Endonuclease III from Treponema pallidum poses a problem of mixed chemistry: the site is a largely helical surface where alanines and larger aliphatic side chains lie beside a glutamine, a glutamate and an arginine. A binder that covers the nonpolar surface must also accommodate these polar neighbours.

The target sequence: MRLLDSKGVHAVFEQLHAANPQPQGELHWRNTFTLLVAVLLSAQATDKSVNKATAALFDVADTPQAMLALGEERLCSYIRTINLYPTKARRIIALSAELIERFAAQVPCDAHALESLPGVGHKTANVVLNMGFGIPTIAVDTHILRTAPRIGLSSGRTPRAVERDLLVVTPREFRMHAHHWILLHGRYTCTARRPRCTECCLRDLCCKNNI

The starting minibinder, of 94 residues: SNKMLDVDKYKDIIDDIIEIAEKIRNLPGVKNPYLDKILKKLRSGDVTEGRFKAYIEFLIAFVEFLLADDPNDPQLLEFRRRLKRRHRQFIRRQ

Every structure and outcome here is computed, and none is measured in an assay. The starting design, our initial reference, meets the target through its second and third helices and the loop residue N32. Each mutant is made from the current reference and compared with it.

The first mutant combines Y34M, E57Y and D69L, and by the model's reckoning it binds far more weakly than the reference. In the reference, binder Y34 lies against target L68, A97 and I100 and hydrogen-bonds to target E101, binder E57 hydrogen-bonds to target Q65, and binder D69 pairs with target R74. The mutant cannot be placed reliably, and no single replacement can be blamed.

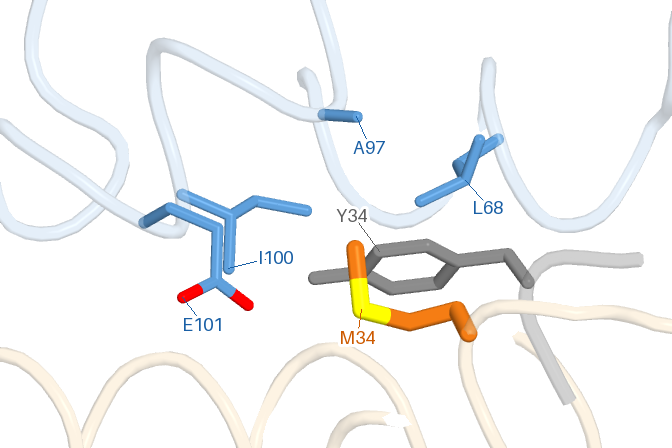
Y34M beside target L68, A97, I100 and E101, with the old side chain gray, the new one orange and target residues blue. Only one of the repeated predictions is pictured each time, with dashes for its possible hydrogen bonds; a bond that most other predictions lack is treated as absent in the text.

D69Q alone is predicted to leave binding about the same. This third-helix position gives up its salt bridge to target R74, which the glutamine only grazes. The ion pair therefore seems to contribute little, and the reference keeps D69.

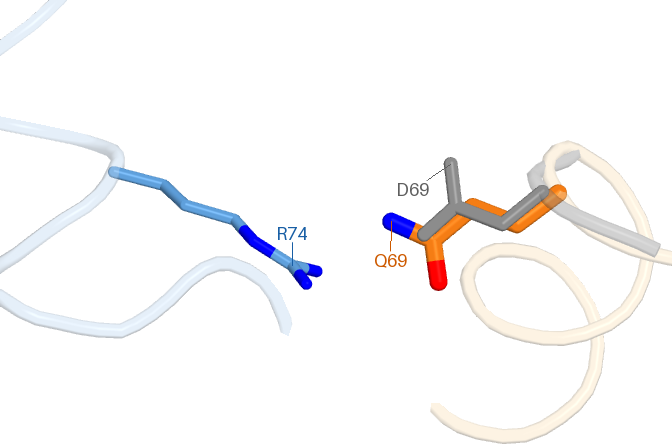
D69Q beside target R74.

When Y34F, K37H and F62L are modelled together, the complex is greatly stabilized. On the second helix, F34 loses the hydrogen bond to target E101 but still covers target L68, A97 and I100. Nearby, H37 rests against E101 and hydrogen-bonds to it, where the lysine hardly made contact. On the third helix, L62 largely withdraws from target A69. The glutamate may have found a better-placed partner, but this mutant cannot apportion the credit. It becomes the reference.

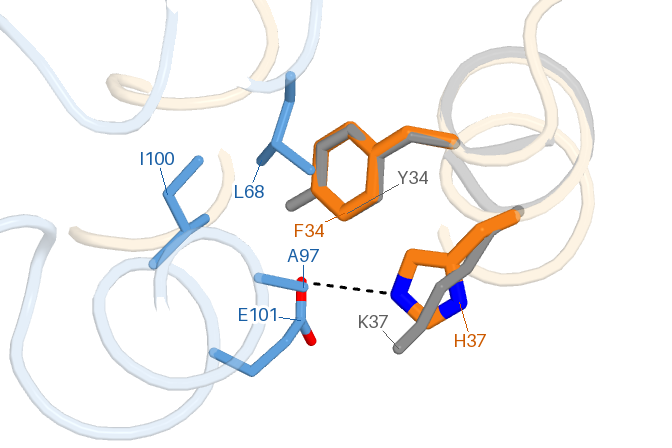
Y34F and K37H with target L68, A97, I100 and E101.

In the prediction, H37K, R51E and F58Y together seem highly unfavorable to binding. No dependable arrangement emerges. Binder H37 and R51 both engage target E101 in the reference, and a glutamate at 51 would plausibly repel it. F58Y also adds a hydroxyl to a ring seated on target Q65, L68 and A69. Any of these could contribute.

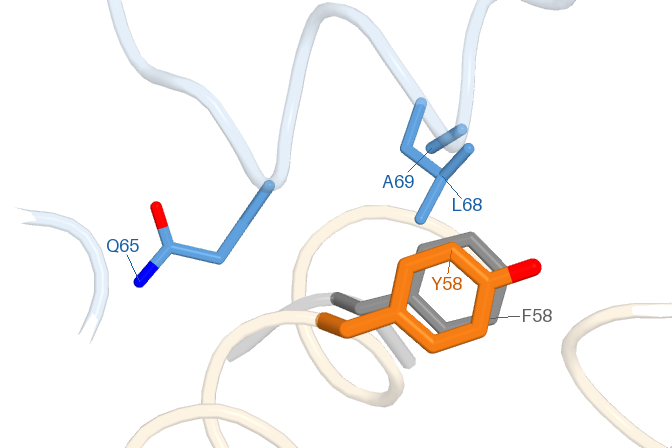
F58Y with target Q65, L68 and A69.

The D70A mutant is, by the model's reckoning, a stronger binder than the reference. Neither aspartate nor alanine at this binder loop position keeps a consistent contact with the target, so the contacts do not explain the gain. The replacement is carried forward.

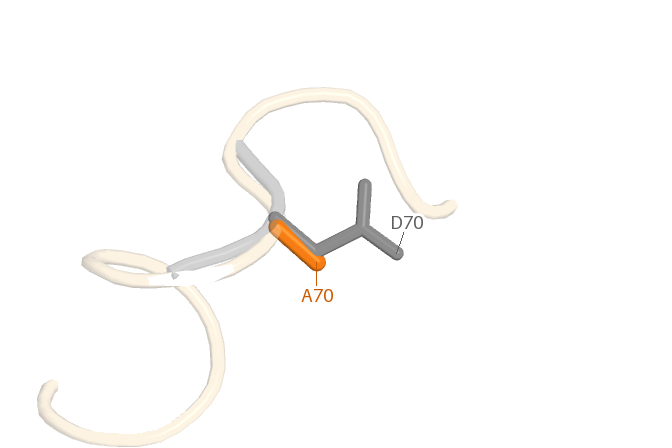
D70A, with no target residue close enough to be drawn.

N32F, R51K and E57Y together are predicted to make a far poorer binder, with no trustworthy placement on the target. Phenylalanine lacks the amide of binder N32, a residue that hydrogen-bonds to the backbone of target L68. Lysine keeps the charge facing target E101 but changes its geometry, and tyrosine puts a bulky ring where the binder meets target Q65. Their effects cannot be separated.

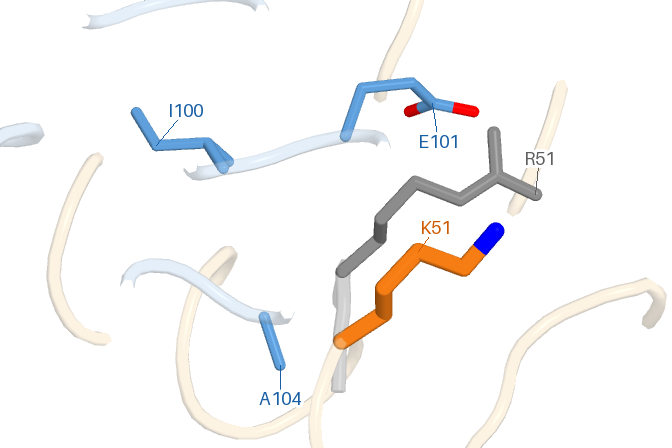
R51K near target I100, E101 and A104.

When L62F is modelled, the complex is destabilized. Restoring phenylalanine restores packing against target A69, which leucine only brushes, so added contact is no guarantee of improvement. Perhaps the ring crowds its neighbours. This reversal suggests that leucine supplies part of the earlier gain from Y34F, K37H and F62L.

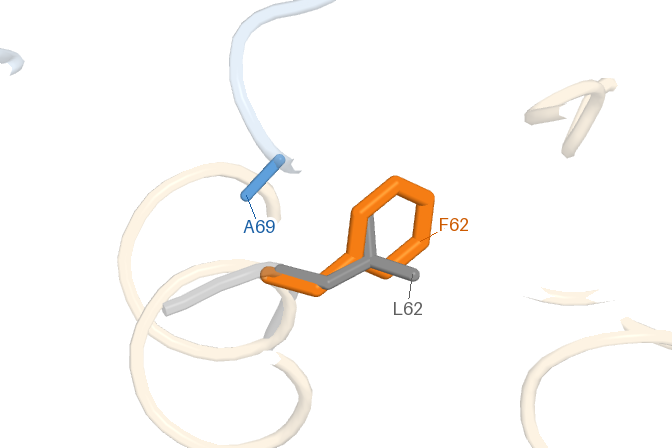
L62F beside target A69.

F58S appears, in the model, to be very unfavorable to binding. The phenylalanine spans target Q65, L68 and A69 from the third helix, and without it the binder finds no convincing position. Serine is small and polar, and probably leaves this nonpolar patch uncovered.

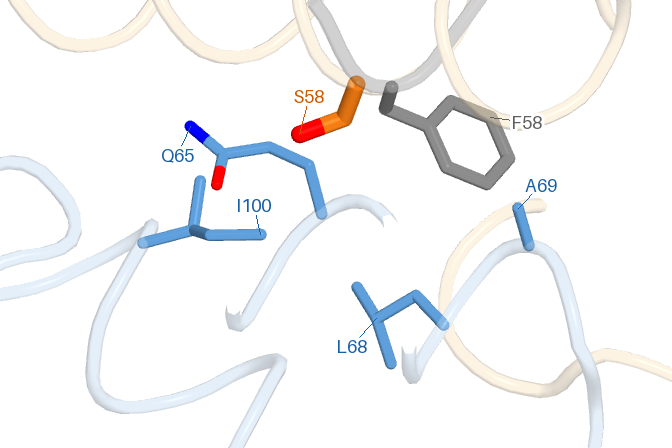
F58S with target Q65, L68, A69 and I100.

The model rates F65E about as good a binder as the reference. Binder F65 lies on target V60, A69 and L70. Glutamate still touches the latter two and adds a salt bridge to target R74, while binder A54 and A61 lose their respective contacts with target Q65 and A66. Gains and losses may cancel, and F65 stays.

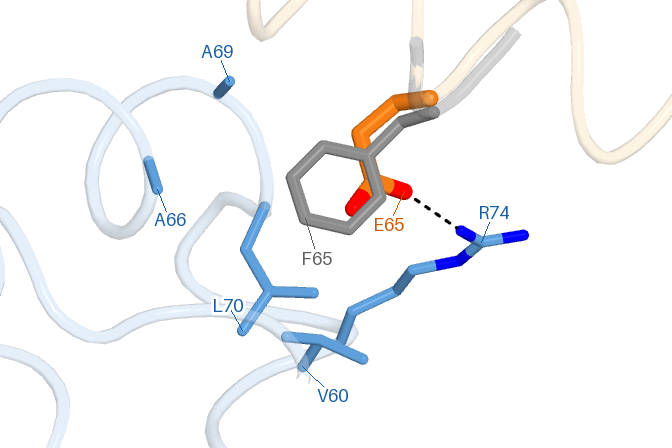
F65E among target V60, A66, A69, L70 and R74.

F65N is predicted to leave binding essentially unchanged. Asparagine trades the ring's packing for a hydrogen bond to the backbone of target A69, and binder R51 gains contact with target I100. With aromatic, acidic and amide side chains faring alike, binder position 65 looks tolerant. The reference is retained.

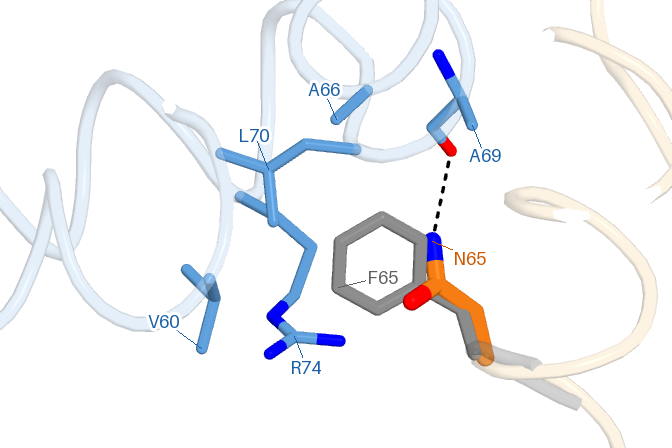
F65N among target V60, A66, A69, L70 and R74.

Modelling E57L gives a greatly destabilized complex. Leucine still lies against target Q65 but cannot hydrogen-bond to it, and binder A54 loses its own contact with that glutamine. The likely lesson is that the target's amide needs a polar partner, such as a carboxylate, and that nonpolar contact is no substitute.

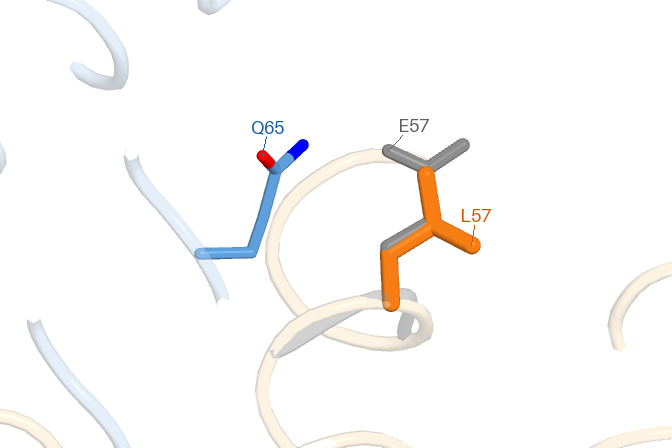
E57L beside target Q65.

R51Q, placed in the reference, seems favorable to predicted binding. Arginine forms a salt bridge with target E101, whereas glutamine stays against that residue and hydrogen-bonds to both its side chain and its backbone. Binder K41, on the second helix, now supplies a salt bridge. The gain may come from this division of labour, with the amide providing fit and the lysine charge. This mutant becomes the reference.

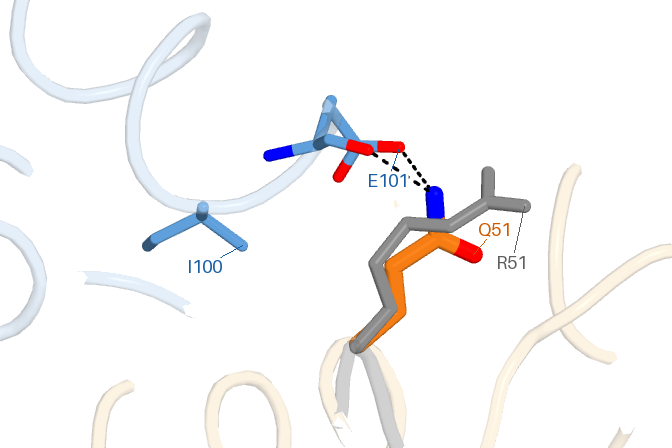
R51Q with target I100 and E101.

By the model's estimate, H37F binds more weakly than the reference. Phenylalanine keeps a ring against target E101 but loses the hydrogen bond, and binder A54 slips from target Q65. Histidine's polar nitrogens probably suit the neighbouring carboxylate better than a plain hydrocarbon ring does.

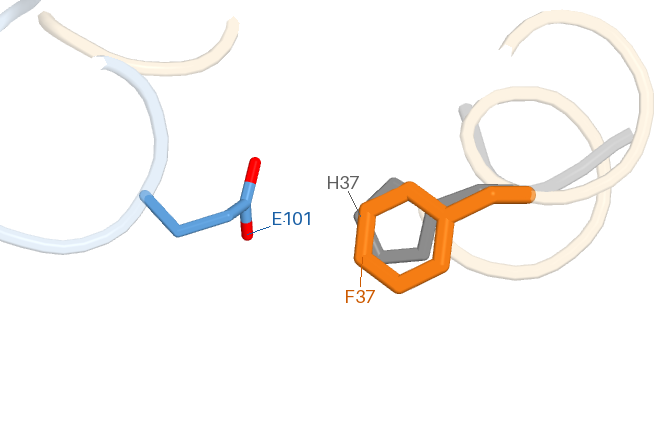
H37F beside target E101.

Y55H is predicted to yield a much poorer binder. Tyrosine on the third helix covers target I100 and E101 and hydrogen-bonds to the glutamate. Histidine keeps such a bond but loses the packing, while binder H37 loses its bond to E101 and binder A54 its contact with target Q65. New packing by binder K41 on target E101 and binder F65 on target A66 does not compensate, suggesting that the larger ring matters.

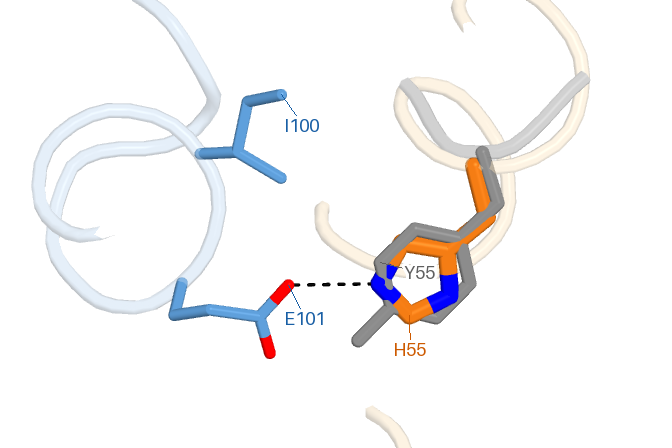
Y55H with target I100 and E101.

When S1Y, K41R and Q51N are modelled together, the complex is slightly destabilized. At the binder's terminus, Y1 lies on target F103 and A104, where serine only skims A104, and R41 preserves the salt bridge to target E101. The shorter N51 bonds to the backbone of target I100 and E101 but no longer to the glutamate's side chain. Binder L62 gains contact with target A69 as binder A54 loses target Q65. The small net cost cannot be assigned to one replacement.

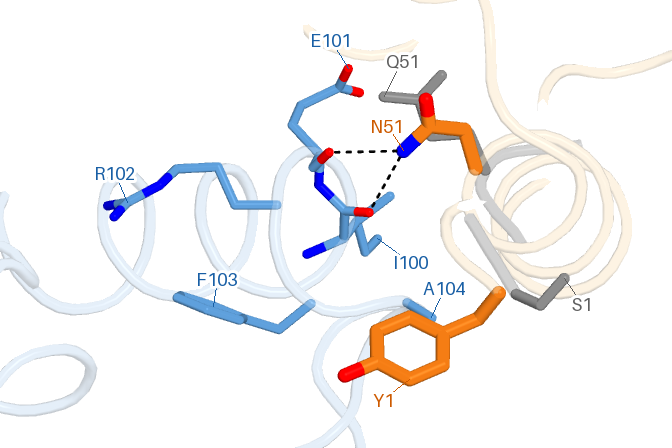
Q51N and S1Y with target I100, E101, R102, F103 and A104.

The combination of H37F, V47M and F65N seems strongly unfavorable to computed binding. F37 touches target E101 without a hydrogen bond, N65 retains contact only with target A69, and loop position 47 has no lasting target contact before or after. Binder K41 and Q51 lose their bonds to the E101 side chain, and binder N32 its bond to target L68. Fresh packing of binder F34 on target E101, and of binder Q51 and A54 on target A104, suggests a shifted interface. Replacements may cost more together than apart, though V47M is untested alone.

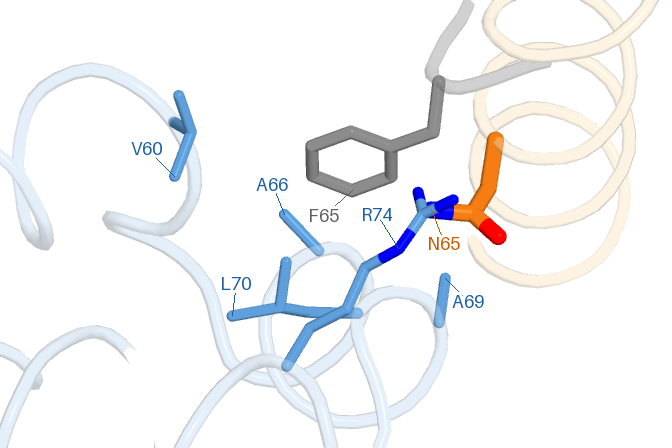
F65N with target V60, A66, A69, L70 and R74.

The best design overall carries Y34F, K37H, R51Q, F62L and D70A. It is predicted to bind far better than the start, and its interface is modelled with confidence.

Its sequence: SNKMLDVDKYKDIIDDIIEIAEKIRNLPGVKNPFLDHILKKLRSGDVTEGQFKAYIEFLIALVEFLLADAPNDPQLLEFRRRLKRRHRQFIRRQ

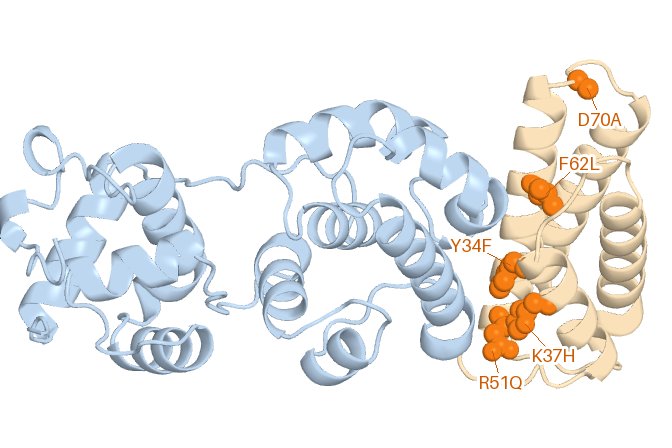
The whole final complex, with the target pale blue, the binder pale orange and side chains that differ from the start as orange spheres.

The predictions favor a binder that combines aromatic packing with well-placed polar partners. Binder F58 covers target Q65, L68 and A69, binder Y55 covers target I100 and E101, and binder F34, never tested alone, lies on target L68, A97 and I100. Target E101 is best served by hydrogen bonds from binder H37, Q51 and Y55, with K41 providing charge, while target Q65 favors the carboxylate of binder E57. Binder N32 adds bonds to the target's backbone.

Elsewhere on the binder, the predictions prefer leucine to phenylalanine at 62 and alanine to aspartate at 70. Positions 65 and 69 tolerate the single replacements tried, and a salt bridge to target R74 brings no evident advantage. The changes to avoid are shrinking the side chains at binder positions 55 and 58, and putting purely nonpolar ones at 37 and 57.